How can a small protein cover a site that mixes oily and aromatic side chains with charged and polar ones? Burying nonpolar surface is generally favorable, but polar groups buried along with it need partners to replace the water they lose. Here that problem is posed by an SRPBCC family protein from Actinomycetota.

The target sequence is: MLRRMDLTKYQHRDSVTVNAAPEAVYAVVADVTRIGELSPVCKRAQWTDDDHTRFTGDNETPERQWTTHCRVDVAEPGKEFAFINCGMDGTHELVRWSYTFAPAGDGTEVTEHWQVLPGYVEYVSGLAPGMDIEELLDGTVPRTKEGIAETLGNLKAVAES

The starting minibinder is: DDDEKEIVKELAAKAEELLNNPNELNEEEIFELFPLYRFFLEDKDEDPDGPIQDALSKFIKRIQPIFPDFFQDHFTSFF

The two are predicted to dock like this:
Amino acid sequence: MLRRMDLTKYQHRDSVTVNAAPEAVYAVVADVTRIGELSPVCKRAQWTDDDHTRFTGDNETPERQWTTHCRVDVAEPGKEFAFINCGMDGTHELVRWSYTFAPAGDGTEVTEHWQVLPGYVEYVSGLAPGMDIEELLDGTVPRTKEGIAETLGNLKAVAES
Amino acid sequence: DDDEKEIVKELAAKAEELLNNPNELNEEEIFELFPLYRFFLEDKDEDPDGPIQDALSKFIKRIQPIFPDFFQDHFTSFF
Repeated sequence: MLRRMDLTKYQHRDSVTVNAAPEAVYAVVADVTRIGELSPVCKRAQWTDDDHTRFTGDNETPERQWTTHCRVDVAEPGKEFAFINCGMDGTHELVRWSYTFAPAGDGTEVTEHWQVLPGYVEYVSGLAPGMDIEELLDGTVPRTKEGIAETLGNLKAVAES
Repeated sequence: DDDEKEIVKELAAKAEELLNNPNELNEEEIFELFPLYRFFLEDKDEDPDGPIQDALSKFIKRIQPIFPDFFQDHFTSFF
């Protein structure tokens, strides 16, 4: 069953043009301790290793607080910063987040990409058999699109200041 | 048998304690509900004690609605 769920519709990509050089915009994104300036939900993040390959994020809405454990997937200065959310226990790869940076005149076109991974399906199915995973995923897409747009706007504001 | 009935009763009592204030559960407490959910979901209806089986059915119905927010939070928190 896990191999038959099509996750291609559970992704989203959006872009913003930032009036700063690609490596300068990359430096804001790749410093995860600054995530609270960008994200509407993740209020703090901290590196958990000296090589800066793993970090945790402290997330908060009015209703709930939770911690996510992430692994850096790509760190190419001025080109791409990507990480994988491994959830609470770090045993499954749930979601991949990616920021790509391309020159646009004297500035940068930043594209943020969100993609649900097969590990999410395994995670939900293993913990709570019988959950309607498509209903869960369908319910998150509008909020994620909104969050991406807000994060990109905040990134533009921070990087141009 | 009688040992299995006592284990089910103990697990049901633990689940009732966690669900006493379901809106105040932190992520670790919600995570503790998953193995209880799986155990009770797979329990066979061979127990001749009707009150225990009735309580297990009610427990499953109380736990399952808590999970969607937990799973959805992992999507909306990443920027």

All the structures and binding effects that follow are computed, not measured. Each variant is compared with the parent, the best design so far, which at first is the starting one. Substituted residues belong to the binder, and the partners they touch to the target.

What does Glu27Asp/Phe34Ile do? Glu27 lies against Trp66 and Met88 and hydrogen-bonds to the Thr67 backbone, while Phe34 covers Leu127 and Ala128. Predicted affinity is far lower, and no reliable complex emerges. Both replacements are shorter and may fall short of their partners.

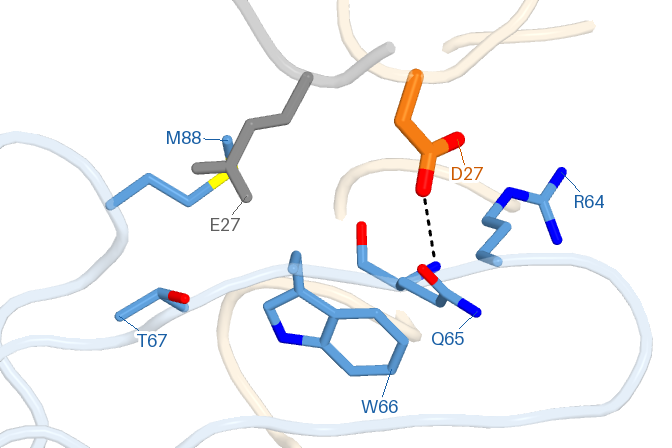
Glu27Asp near target Trp66, Thr67 and Met88, with the old side chain gray, the new one orange and target residues blue. Each close-up shows one of several predicted models, with close polar atoms joined by dashes; the text counts only contacts that most of the models share.

How about Tyr37Trp/Phe71Trp/Phe75Thr/Phe79Tyr? The original rings touch Pro129, Leu127, Tyr120 and Phe83, respectively, among others. The variant badly underperforms in silico, without a dependable pose. Reshaping so much nonpolar contact at once probably spoils the fit.

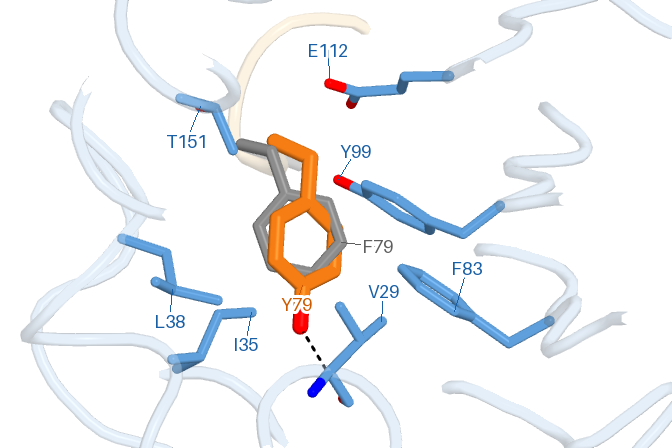
Phe79Tyr with target Ile35, Phe83 and Tyr99.

Next comes Phe31Trp/Arg38Met/Phe75Asp/Phe78Tyr: what follows? Phe31 touches Met88, Arg38 bonds to the Gly126 and Leu127 backbone, Phe75 meets Val95 and Tyr120, and Phe78 rests on Trp97. The modelled interaction gets much weaker, and its geometry is uncertain. A charge among Phe75's oily neighbors is one plausible cost.

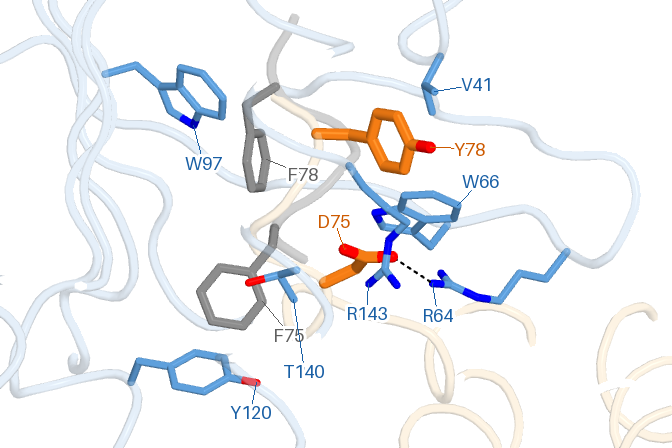
Phe78Tyr and Phe75Asp with target Trp97, Tyr120 and Thr140.

What happens with His74Tyr/Phe78Asn? His74 makes a backbone hydrogen bond to Asn85, and Phe78 leans on Trp97. The pair is predicted to be very harmful. With no trustworthy pose, contacts cannot explain why.

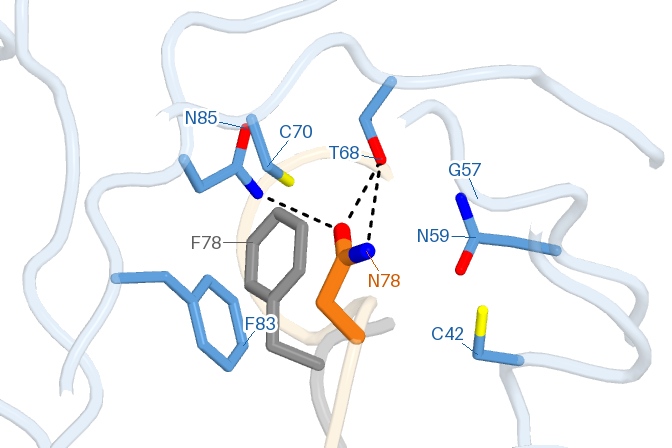
Phe78Asn with target Cys42, Thr68 and Phe83.

Where does Asp73Ile/Phe79Glu lead? Asp73 forms a salt bridge with Arg64, and the terminal Phe79 sits against Ile35, Phe83 and Tyr99. Predicted affinity is much lower, with no settled binding mode. Removing an ion pair while putting charge in nonpolar surroundings could be responsible.

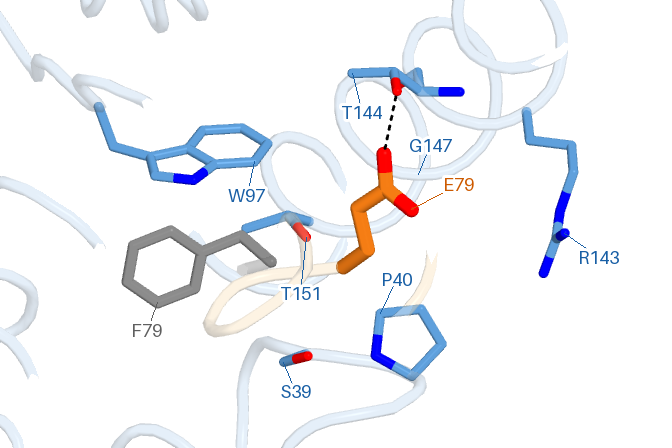
Phe79Glu with target Ser39, Trp97 and Arg143.

And Pro68Lys/Asp73Asn? Pro68 touches Met131, while Asp73 engages Arg64 and Trp66. The modelled interaction gets stronger, and this variant becomes the parent. Lys68 pairs with Glu135 and lies along Leu136, Asn73 hydrogen-bonds to Arg143, and the binder's Pro22 and Leu25 gain backbone bonds to Arg64. These new polar links may outweigh Asp73's lost salt bridge.

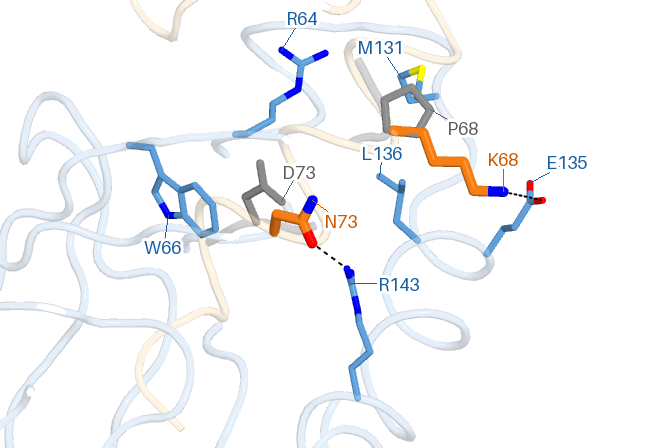
Asp73Asn and Pro68Lys with target Arg64, Trp66, Glu135 and Arg143.

What is the effect of Leu25Phe/Leu41Pro? Leu25 bonds to Arg64 through its backbone, and Leu41, in the binder's second helix, touches Pro129. The variant falls far behind in silico. Phe25 keeps its bond, but Pro41 has no steady partner, and the binder's Tyr37 and Arg38 lose their hydrogen bonds to the target backbone. Proline probably distorts the helix that positions them.

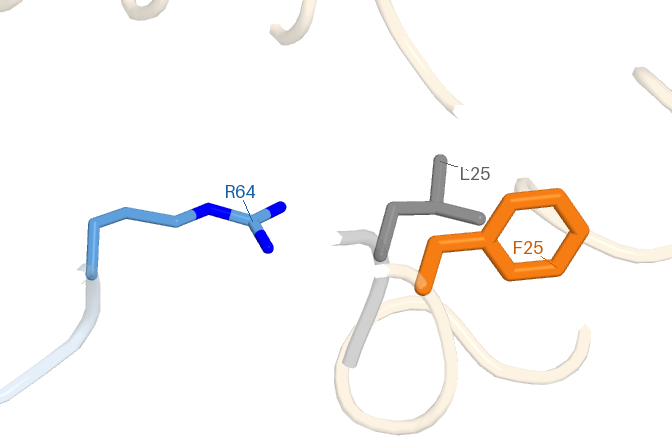
Leu25Phe beside target Arg64.

How does Phe31Tyr/Lys68Asn fare? Phe31 lies on Met88 and Leu127, and Lys68 pairs with Glu135. Predicted affinity is about the same, so the parent stays. Tyr31 hydrogen-bonds to Asp89 and Tyr123, while Asn68 keeps only Leu136. Either gain and loss cancel, or the salt bridge matters little.

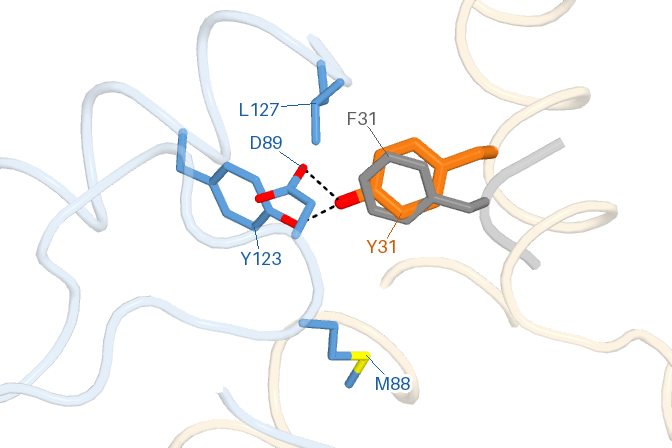
Phe31Tyr with target Met88, Asp89, Tyr123 and Leu127.

What comes of Pro22Ser/Phe67Tyr? Pro22 offers its backbone to Arg64, and Phe67 covers Ala128 and Met131. The modelled interaction gets weaker. Ser22 makes no lasting contact, Tyr67 leaves Ala128, and the binder's Tyr37 stops packing against Pro129. Looser coverage of this target loop may contribute.

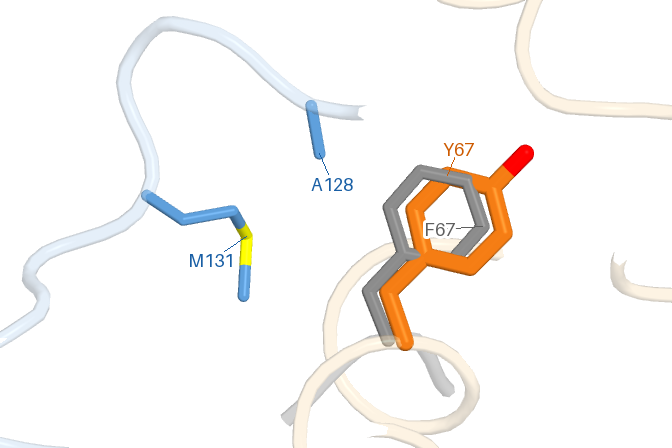
Phe67Tyr with target Ala128 and Met131.

Does His74Tyr/Phe79Asn change anything? In this parent, His74 touches Trp66 and Met88, and Phe79 is modelled near Pro40, Val41 and Thr144. The pair is predicted to be harmless but brings no gain, and is not kept. Tyr74 adds hydrogen bonds to Arg64 and Trp66, while Asn79 meets Ser39 and Trp97. New polar contacts may offset the lost ring.

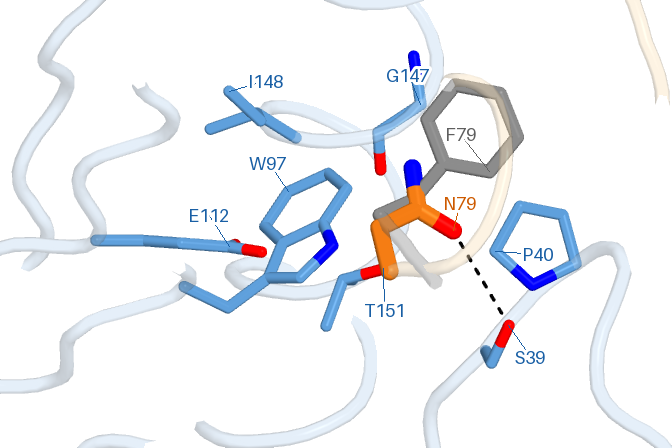
Phe79Asn with target Ser39, Pro40 and Trp97.

What should we expect from Asp69Trp/Phe71Tyr? Asp69 pairs with Arg64, and Phe71 nestles among Val124, Leu127, Ala128 and Leu136. Predicted affinity is far lower. Trp69 lies against Arg64 and Trp66 without the salt bridge, and Tyr71 finds no hydrogen bond to the target. The lost charge, an unpaired hydroxyl or both could explain it.

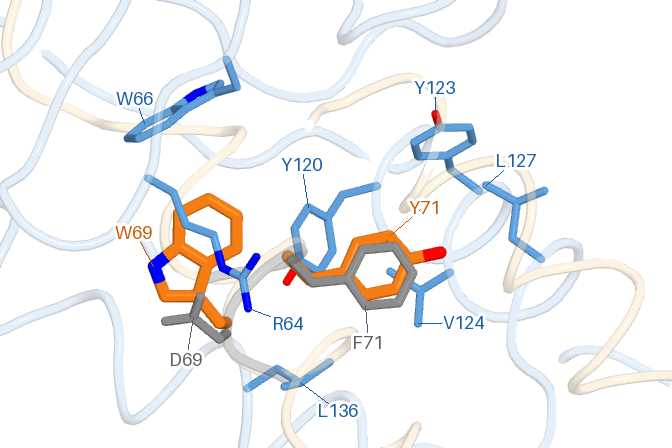
Phe71Tyr and Asp69Trp with target Arg64, Trp66, Val124 and Leu127.

How does the model respond to Glu27Arg/Asp69Tyr/His74Lys/Phe78Tyr? Glu27 bonds to the Thr67 backbone, Asp69 pairs with Arg64, His74 touches Trp66, and Phe78 occupies a pocket including Ile35, Cys42 and Phe83. The variant underperforms in silico. Arg27 loses the bond, Tyr69 trades the salt bridge for a hydrogen bond to Glu63, Lys74 only grazes the target, and Tyr78 shifts toward Pro40. Added positive charge near the target's Arg64 may also hurt.

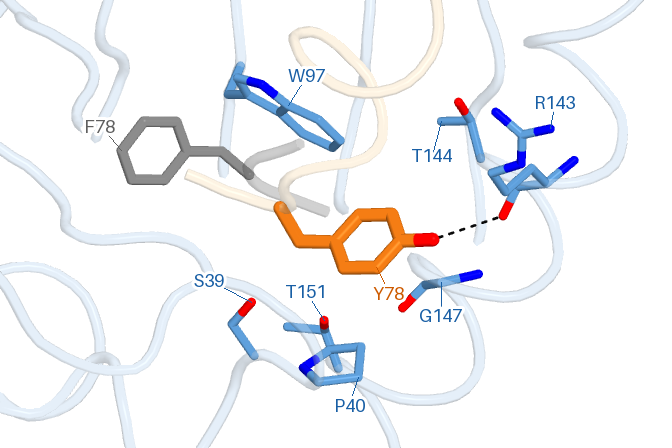
Phe78Tyr with target Pro40, Trp97 and Gly147.

What about Asp69Glu/Gln72Ile/Thr76Ser/Phe78Asn? Asp69 pairs with Arg64, Gln72 bonds to the Leu136 backbone, Thr76 touches Thr140, and Phe78 fills that same pocket. Predicted affinity is higher, making this the new parent. Glu69 keeps the salt bridge, Ile72 and Ser76 lie against Arg143, and Asn78 hydrogen-bonds to Ser39, Glu112 and Thr151. The binder's Phe79 now occupies the pocket, so the tail may satisfy polar and oily partners together. Phe78Asn accompanied a large loss earlier, which suggests that context matters.

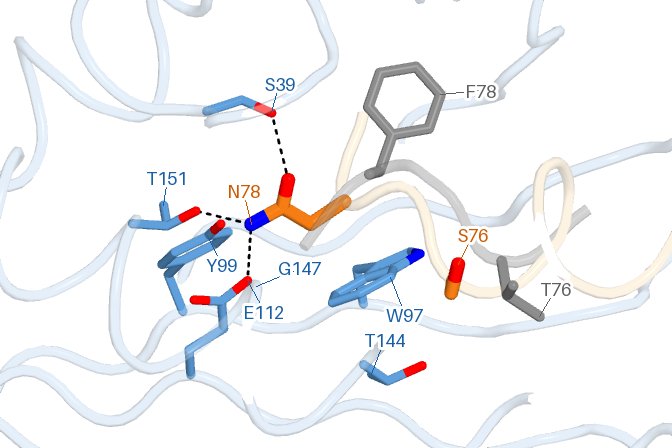
Phe78Asn and Thr76Ser with target Ser39, Glu112, Thr144 and Thr151.

What does Arg38Met/Gln64Pro/Phe67Lys/Phe75Tyr bring? Arg38 bonds to the Leu127 backbone, Gln64 and Phe67 touch Met131, and Phe75 sits among Leu94, Val95 and Tyr120. The set is predicted to be severely harmful, leaving no credible pose. Methionine cannot make arginine's side-chain hydrogen bonds and proline may disrupt the third helix, but no single cause is isolated.

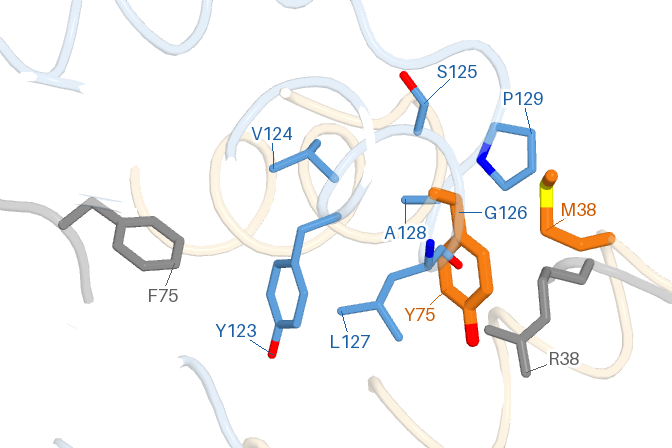
Phe75Tyr and Arg38Met, laid onto the parent's pose, with target Tyr123, Leu127 and Pro129.

How does Glu27Ala/Ile72Tyr compare? Glu27 touches Trp66 and bonds to the Thr67 backbone, while Ile72 rests on Gly139, Thr140 and Arg143. The modelled interaction gets weaker. Ala27 still touches Trp66 but loses the bond, and Tyr72 trades Thr140 for Leu136. The missing bond or the bulkier ring may be the cost.

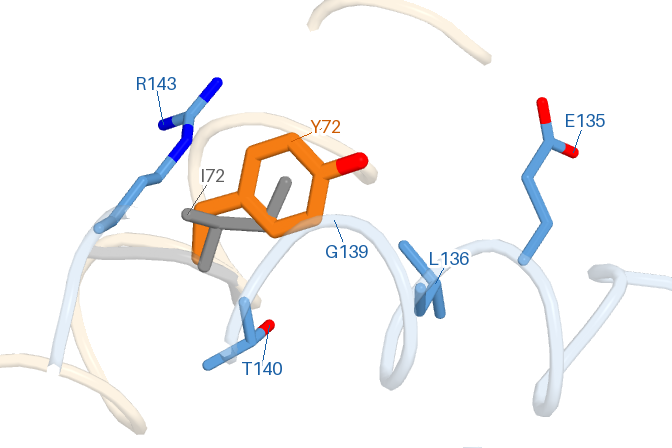
Ile72Tyr with target Leu136, Gly139 and Arg143.

What happens with Asp47Tyr/His74Tyr? Asp47 has no steady partner, and His74 touches Trp66 and makes a backbone bond to Asn85. The variant outperforms the parent in silico and replaces it. Tyr47 also lacks steady contacts, but Tyr74 spreads over Trp66, Thr68, Gly87 and Met88 and bonds to the Thr67 and Gly87 backbone. It is the likelier contributor, although its earlier showings suggest it needs suitable neighbors.

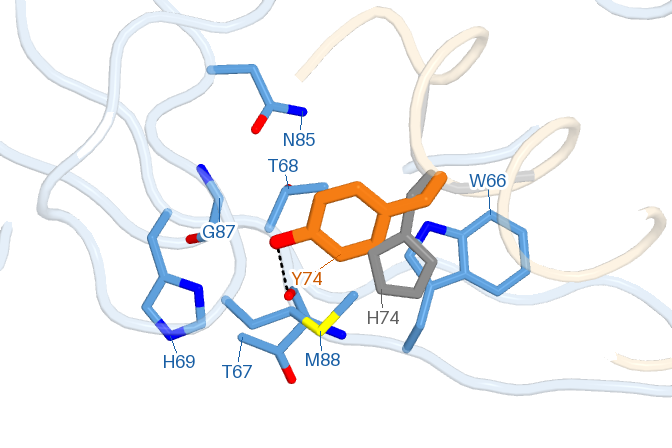
His74Tyr with target Trp66, Thr67, Gly87 and Met88.

And what of Glu27Gln/Phe79Asn? Glu27 bonds to the Thr67 backbone, and Phe79 touches Val32, Ile35, Phe83 and other pocket residues. Predicted affinity is essentially unchanged, and the parent stays. Gln27 preserves the bond, suggesting that reach matters more than charge there. Asn79 retains Cys42, Phe55 and Phe83; the contacts do not explain why losing the ring costs so little.

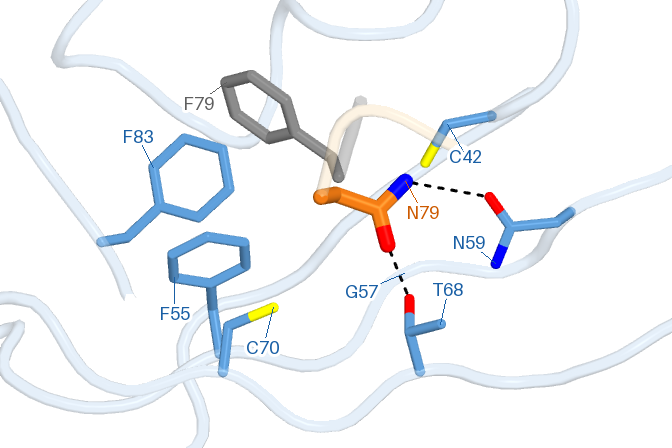
Phe79Asn with target Cys42, Phe55 and Phe83.

The best design overall carries Asp47Tyr/Pro68Lys/Asp69Glu/Gln72Ile/Asp73Asn/His74Tyr/Thr76Ser/Phe78Asn. Its predicted affinity is far higher than the starting design's, and its interface is modelled with confidence.

Its sequence is: DDDEKEIVKELAAKAEELLNNPNELNEEEIFELFPLYRFFLEDKDEYPDGPIQDALSKFIKRIQPIFKEFFINYFSSNF

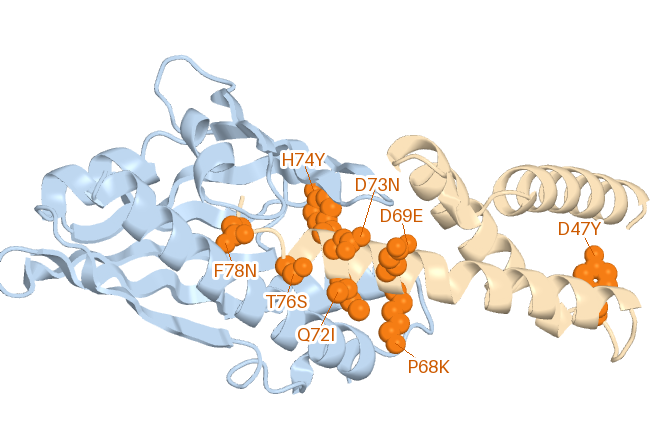
The final complex, with the target pale blue, the binder pale orange and side chains that differ from the start as orange spheres.

So what does this target want? Since substitutions always came in groups, the lessons for single positions are inferences. The predictions favor keeping the binder's Phe34, Phe67 and Phe71 against the nonpolar patch around target Leu127 and Ala128, and Phe75 beside target Val95 and Tyr120. They also favor binder Tyr37 and Arg38 bonding to the target backbone at Pro129 and Leu127.

Among the binder's polar positions, they favor an acid at 69 for target Arg64, glutamate or glutamine at 27 to reach the Thr67 backbone, and asparagine at 73 for Arg143. Tyr74 and Asn78 fit when accompanied by the other retained substitutions, including Ile72 and Ser76. Lysine at 68 finds target Glu135, though that bridge appears dispensable, and position 79 tolerates asparagine as well as phenylalanine.

The predictions argue against new prolines in the binding helices, aromatic residues in place of the acid at 69, and larger or more polar replacements for the binder's Phe67, Phe71 and Phe75.